# Nanobody substitutions against glycogen synthesis protein GlgS

The target is glycogen synthesis protein GlgS from Enterobacteriaceae.

Target sequence: MQLVGDRSFVSSRDLDFLAFSFARMRSLGRYLCTDAITGNMDEDCRARFLRHYANCYEQLQENTKKM

Starting nanobody, numbered sequentially along the chain: QVQLVESGGGLVQAGGSLRLSCAASGRTDSVIIMGWFRQAPGKEREIVGAIPASIPDAYYADSVRGRVTISRDYAQNTVYLQMNSLKPEDTAVYYCAAILPNGFRGLGALSSYAYWGQGTQVTVSS

Co-folded model of the target and the binder:
Amino acid sequence: MQLVGDRSFVSSRDLDFLAFSFARMRSLGRYLCTDAITGNMDEDCRARFLRHYANCYEQLQENTKKM
Amino acid sequence: QVQLVESGGGLVQAGGSLRLSCAASGRTDSVIIMGWFRQAPGKEREIVGAIPASIPDAYYADSVRGRVTISRDYAQNTVYLQMNSLKPEDTAVYYCAAILPNGFRGLGALSSYAYWGQGTQVTVSS
């Protein structure tokens, strides 16, 4: 369980929330540079975030193509 | 160069509701996440919830889930915290805070937030 407070931890819950948020922004036409959020992450955390972000964006794009 | 001002605090009876406001000014277009925190007497400052700059989705701490809602007015650069079913345990100073690019270290990590308001007192009487 991740501790909340003064510690600089990025929990799985944080990653899921932010990855979806950034992907949804992009699907609405506003690109936010992912470096802004990933700059302080270790390599494993950054890779997980970017992979989840890409998956979320792909899913949102597939939904818009089902017209 | 972001200024944050909280308002809306006060005395309220248990079971009541209160809406706090956080007015942002200055270089607000650089903010990526707004957070609400609280600090009760003798306790550490803790996250209540957070909202990204551009979408209405919000994160809520488990201790307040189901009782609070974070929303935003883009025209007035204001973020709101609606609190319902208030309990004496909710008595605290409430702060809003902002994350800038390259500042993120976790939603609940105080070091993520570059700018803080001065706080507004909420007191819930039994």

All structures and binding effects described here come from computational predictions, and none is measured.

## S54L and L110Y

Predicted binding is stronger with S54L and L110Y. In CDR2, Ser54 lies against target Met25 and hydrogen-bonds to Arg30, whereas leucine leaves both to meet target Leu32, a plausible hydrophobic partner. In CDR3, Leu110 only grazes target Gly5, and tyrosine makes no lasting contact. Position 54 is the likelier source of the gain, though it is not tested alone. This mutant becomes the baseline, the design on which later substitutions are made.

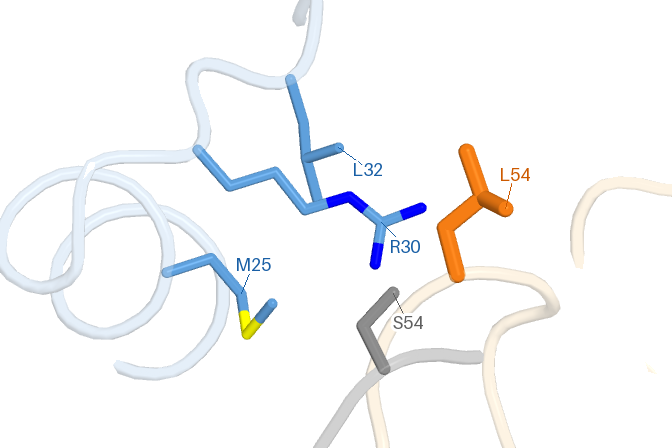
S54L beside target Met25, Arg30 and Leu32, with the old side chain in gray, the new one in orange and target residues in blue. In every panel, a dashed line is a polar contact in that particular model; the discussion ignores those that don't recur across predictions.

## D57N and R105F

Computed binding goes down when D57N is paired with R105F. Asparagine gives up the salt bridge from CDR2 Asp57 to target Arg24 and moves from Phe17 to Phe20. In CDR3, Phe105 keeps the arginine's contact with target Asn40 but loses its backbone hydrogen bond to Phe9. Binder Ile32 and Ile55 also lose nonpolar contacts, while Leu54 and Phe104 gain others. The cost cannot be assigned to either substitution, and the baseline stands.

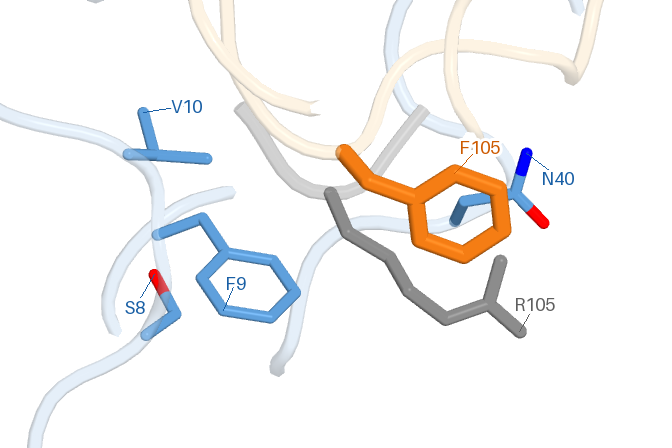
R105F near target Ser8, Phe9, Val10 and Asn40.

## P52M and R105F

Together, P52M and R105F are predicted to stabilize the complex. CDR2 Pro52 reaches only target Phe17, while the longer, flexible methionine also covers Ser21, Phe22 and Met25 on the same helix. Phe105 again retains Asn40 and loses the bond to Phe9. Binder Leu54 trades target Leu32 for Met25 and a backbone hydrogen bond to Arg30. Since R105F also appears in the preceding mutant, fuller coverage of this largely nonpolar surface by Met52 probably contributes to the gain. Both substitutions join the baseline.

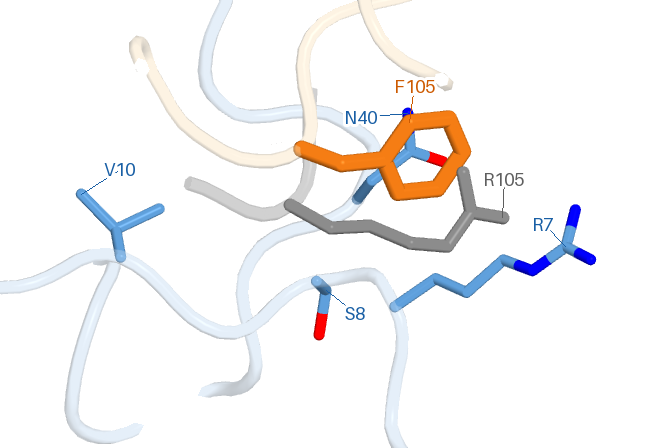
R105F with target Arg7, Ser8, Val10 and Asn40.

## I55V and L107S

Predicted affinity decreases sharply with I55V and L107S. The shorter valine in CDR2 holds target Arg24 and Met25 but loses Ser21. In CDR3, serine adds a hydrogen bond to target Asp14 but gives up the packing of Leu107 against Asp14 and Phe17. The nanobody shifts, and binder Pro101 and Asn102 lose their contacts with target Ala36. The new polar bond appears to be a poor substitute for nonpolar bulk. Neither substitution is kept.

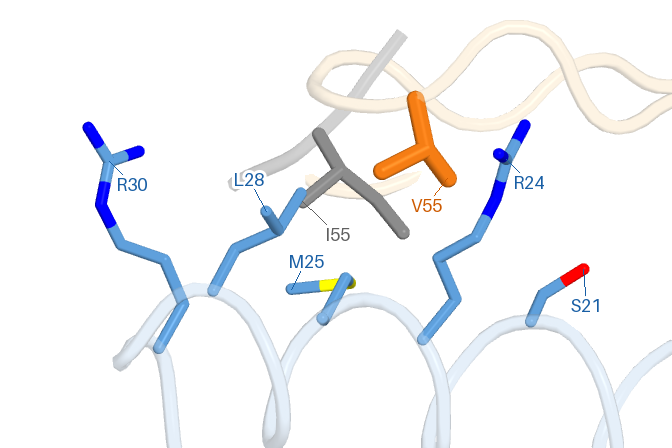
I55V beside target Ser21, Arg24 and Met25.

## L54F and F104V

The combination of L54F and F104V is computed to be unfavorable. Phe54 rests against target Met25 and Arg30 but lacks the backbone hydrogen bond to the latter. CDR3 Phe104 spans target Val10, Leu18 and Ile37 and bonds to Asn40 through the backbone, whereas valine touches only Leu18. A small side chain probably underfills this hydrophobic site, although the two substitutions are not separated. The baseline is retained.

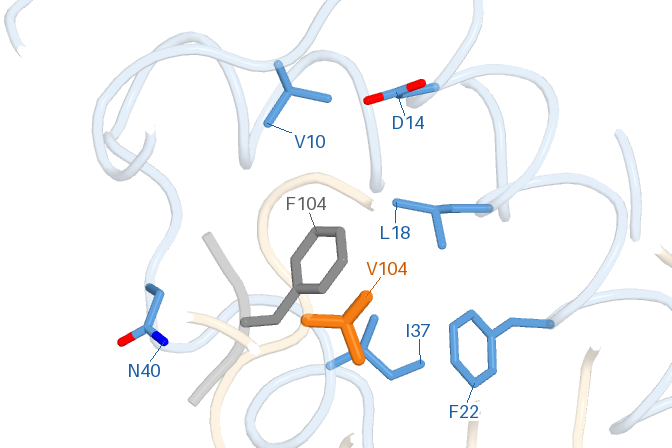
F104V among target Val10, Leu18, Ile37 and Asn40.

## D57V and G106K

Predicted binding is much weaker for D57V with G106K, and no reliable binding orientation emerges. In the baseline, Asp57 hydrogen-bonds to target Ser21 and forms a salt bridge with Arg24, which a valine side chain cannot do. CDR3 Gly106 sits at the edge of contact with target Phe9 and Asp14, where lysine may crowd the interface or alter the loop. Both explanations are tentative, and the mutant is discarded.

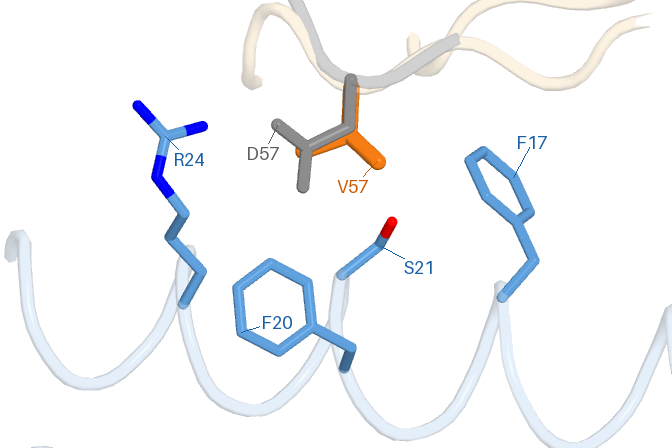
D57V laid onto the baseline pose, near target Phe17, Phe20, Ser21 and Arg24.

## P56R and F105I

P56R and F105I leave computed binding about level. Position 56 in CDR2 only brushes target Arg24, whether it is proline or arginine. Ile105 maintains the contact with target Asn40 and adds Ser8, suggesting that an aromatic ring is not required there. The baseline does not change.

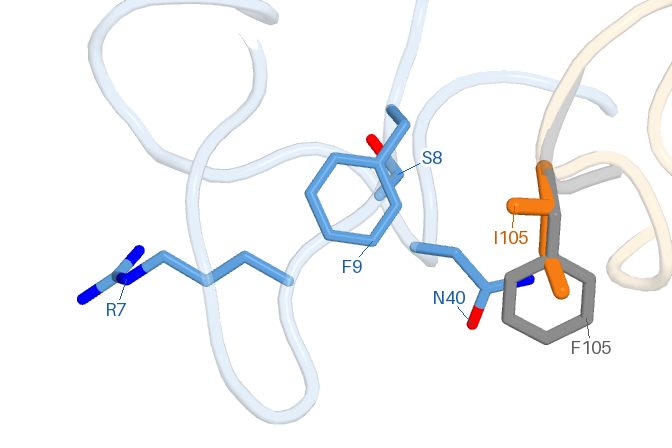
F105I beside target Arg7, Ser8, Phe9 and Asn40.

## M52W and F104L

With M52W and F104L, predicted affinity decreases. Trp52 keeps the methionine's partners, adds target Leu18 and hydrogen-bonds to Ser21. Leu104 retains target Leu18, Ile37 and the bond to Asn40 but no longer reaches Val10, and binder Ile55 loses target Arg24. As with valine, a smaller residue at 104 may leave its site incompletely filled, or the rigid tryptophan may fit less well than its added contacts imply. The pair is not adopted.

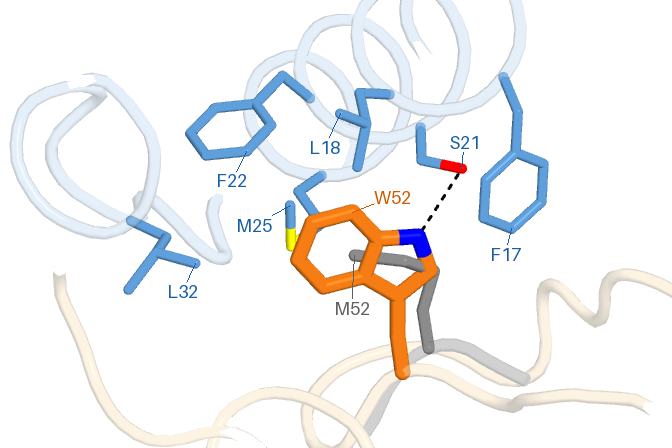
M52W against target Phe17, Leu18, Ser21, Phe22 and Met25.

## M52L and D57W

M52L and D57W are predicted to destabilize the complex severely, leaving the nanobody without a well-defined placement. Branched leucine may not follow the target helix from Phe17 to Met25 as methionine does. Tryptophan removes the charge that pairs with target Arg24 and adds considerable bulk nearby. No dependable contacts are available to distinguish these effects, and the baseline stays.

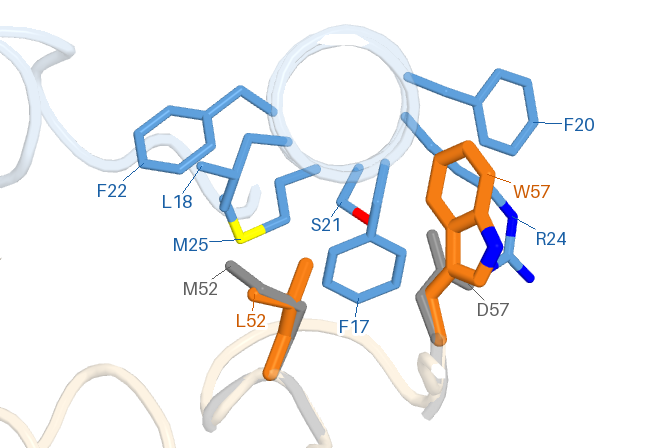
M52L and D57W superimposed on the baseline pose, with target Phe17, Ser21, Arg24 and Met25.

## Y59F and G106T

Computed binding drops steeply with Y59F and G106T. In CDR2, Phe59 lies against target Arg13 and Phe17 just as tyrosine does, and Thr106 only skims target Val10 and Asp14. The losses fall elsewhere in CDR3: Pro101 leaves target Ala36, and Asn102 and Phe104 lose their backbone hydrogen bonds to Asn40. This pattern suggests that the loop depends on the small size or backbone freedom of Gly106. Both substitutions are dropped.

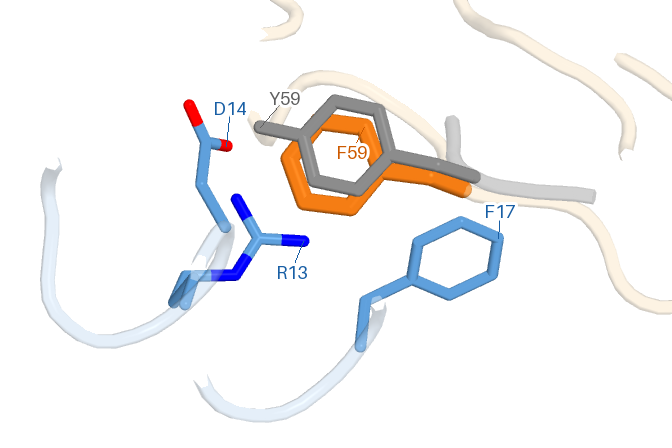
Y59F next to target Arg13, Asp14 and Phe17.

## D57F and Y59R

Predicted affinity is essentially unchanged by D57F and Y59R. Phe57 forfeits the polar bonds to target Ser21 and Arg24 but still contacts both, along with Phe17 and Phe20. Arg59 forms a salt bridge with target Asp14 while approaching the like-charged Arg13. Binder Tyr60 and Leu107 lose their backbone hydrogen bonds to those two target residues. Gains and losses apparently cancel, and the baseline remains in place.

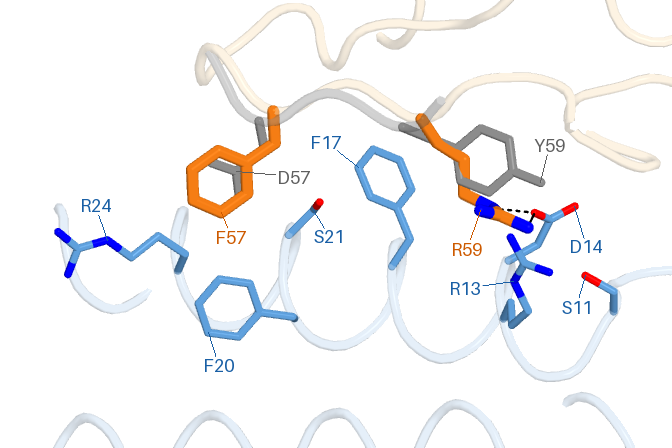
D57F and Y59R along target Arg13, Asp14, Phe17, Phe20 and Arg24.

## I55P and D57E

Predicted binding becomes far weaker with I55P and D57E. Proline keeps target Met25 but loses Ser21 and Arg24. Glutamate preserves the salt bridge with Arg24, yet loses Phe17 and the hydrogen bond to Ser21. Binder Met52 also leaves target Met25, and Leu54 loses its bond to Arg30, so a second consecutive proline may distort CDR2. The salt bridge alone does not appear to sustain the interface. The mutant is set aside.

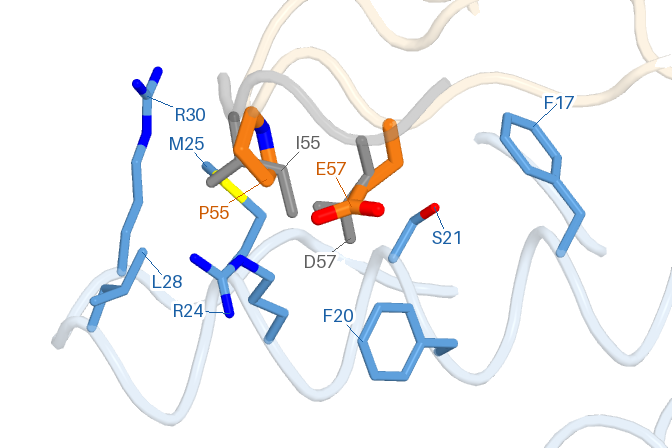
I55P and D57E facing target Phe17, Ser21, Arg24 and Met25.

## M52S and N102V

M52S with N102V is computed to be highly unfavorable, and the predicted arrangement of the complex is uncertain. Serine is probably too short and polar to cover the target surface beneath Met52. CDR3 Asn102 makes backbone hydrogen bonds with target Ala36 and Asn40, and a branched valine might disturb the geometry they require. Either could account for the decline, and neither is carried forward.

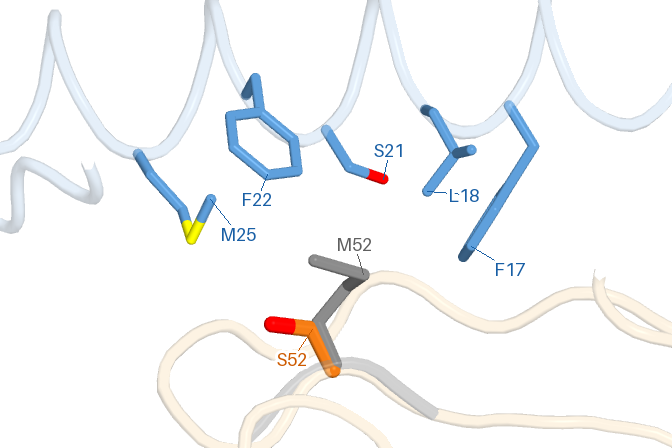
M52S placed on the baseline pose, near target Phe17, Ser21, Phe22 and Met25.

## P56D and Y59S

P56D and Y59S have little effect on predicted binding. Asp56 makes no persistent target contact, despite the nearby positive charge of Arg24. Ser59 keeps target Phe17 and loses Arg13, suggesting that the tyrosine ring is dispensable in this setting. The baseline is kept.

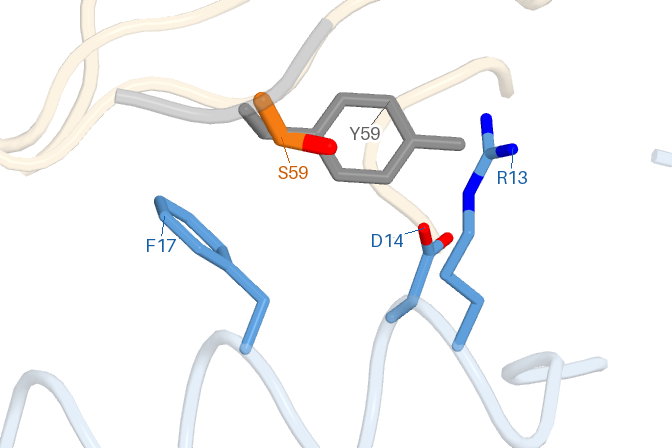
Y59S near target Arg13, Asp14 and Phe17.

## I55V and D57N

Computed binding goes up with I55V and D57N. This time Val55 retains target Ser21, Arg24 and Met25. Asn57 replaces the salt bridge to Arg24 with a hydrogen bond, stays against Ser21 without bonding to it, and exchanges Phe17 for Phe20. Binder Phe105 gains target Ser8. These modest changes do not clearly explain the improvement. Each substitution appears earlier in a mutant with weaker predicted binding, so its effect may depend on the accompanying residues. This mutant becomes the baseline.

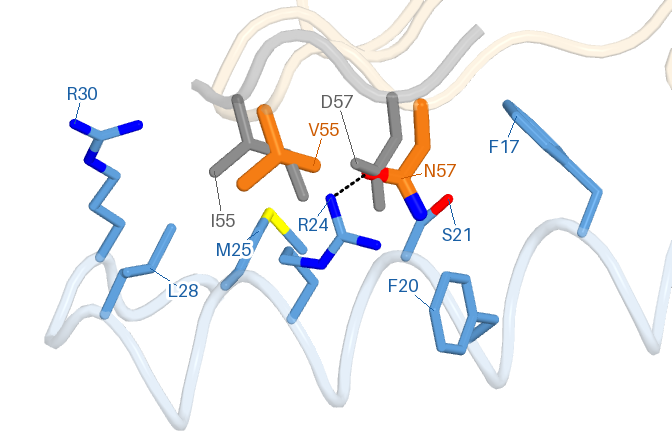
I55V and D57N beside target Phe20, Ser21, Arg24 and Met25.

## N57S and Y59K

N57S and Y59K are predicted to destabilize the complex. Ser57 touches only target Phe17, giving up Phe20, Ser21 and the hydrogen bond to Arg24. Like arginine before it, Lys59 pairs with target Asp14 but sits close to Arg13, and framework Tyr60 again loses its backbone bond to Arg13. Serine may offer too little packing to offset these costs. The baseline holds.

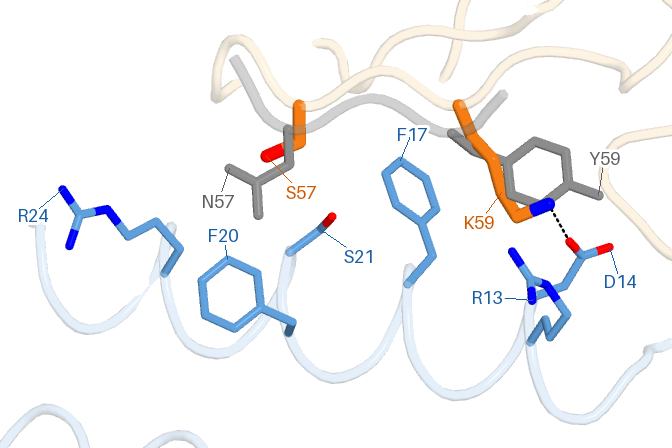
N57S and Y59K with target Arg13, Asp14, Phe17, Phe20 and Arg24.

## F105A and L107S

Predicted affinity falls substantially with F105A and L107S, and the nanobody cannot be placed with confidence. Alanine removes most of the side chain that meets target Ser8 and Asn40, while serine removes the nonpolar bulk against Asp14 and Phe17. Both mutants containing L107S fare much worse than their baselines, which points to a role for Leu107 without isolating it. The substitutions are rejected.

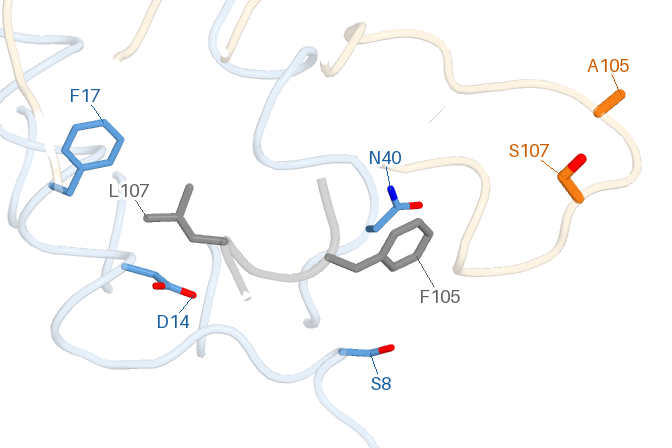
F105A and L107S overlaid on the baseline pose, with target Ser8, Asp14, Phe17 and Asn40.

## F104P and F105Y

Computed binding goes down markedly with F104P and F105Y, and no trustworthy binding mode is found. Proline removes the ring that contacts target Val10, Leu18, Ile37 and Met41, and it constrains the CDR3 backbone. Tyr105 adds only a hydroxyl group near target Ser8 and Asn40, making position 104 the more probable cause. The baseline is unchanged.

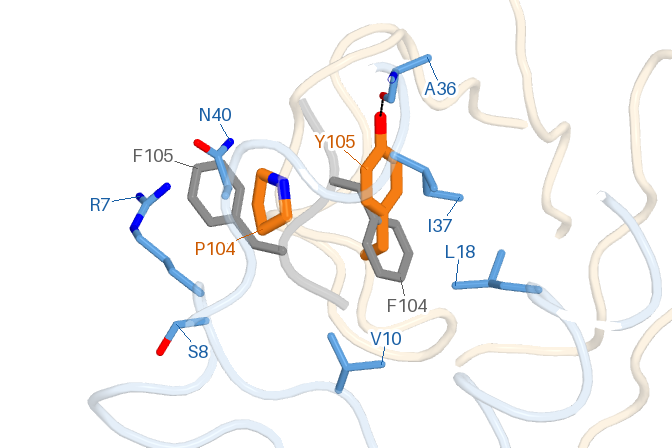
F104P and F105Y among target Ser8, Val10, Leu18, Ile37 and Asn40.

## The resulting design and the target's preferences

The best design carries P52M, S54L, I55V, D57N, R105F and L110Y. Its predicted binding is much stronger than that of the starting nanobody, although confidence in the modelled interface is only moderate.

Final sequence: QVQLVESGGGLVQAGGSLRLSCAASGRTDSVIIMGWFRQAPGKEREIVGAIMALVPNAYYADSVRGRVTISRDYAQNTVYLQMNSLKPEDTAVYYCAAILPNGFFGLGAYSSYAYWGQGTQVTVSS

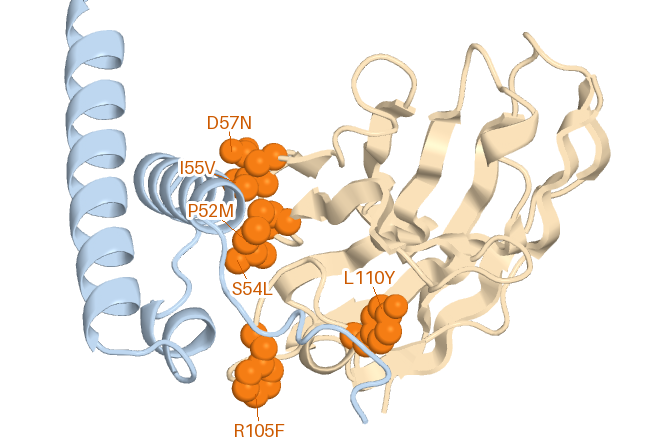
The final complex, with the target in pale blue, the binder in pale orange and side chains that differ from the start as orange spheres.

Because all substitutions are made in pairs, preferences at single positions are inferences. Along the target helix from Phe17 to Met25, the predictions favor nonpolar CDR2 side chains: flexible methionine at 52, leucine at 54 and valine or isoleucine at 55. Position 57 does best as an asparagine that contacts target Phe20 and Ser21 and hydrogen-bonds to Arg24, with no need for a salt bridge. Position 56 accepts either charge. Position 59 tolerates some variation, but a positive charge beside target Arg13 brings no net predicted gain.

In CDR3, the predictions favor phenylalanine at 104 to fill the hydrophobic site formed by target Val10, Leu18, Ile37 and Met41, and leucine at 107 against Phe17. Phenylalanine or isoleucine suits 105, and keeping Asn102 and Gly106 appears to preserve the backbone hydrogen bonds to target Ala36 and Asn40. The changes they argue against are smaller side chains at 104 and 107, replacement of Met52 or Gly106, and proline at 55 or 104.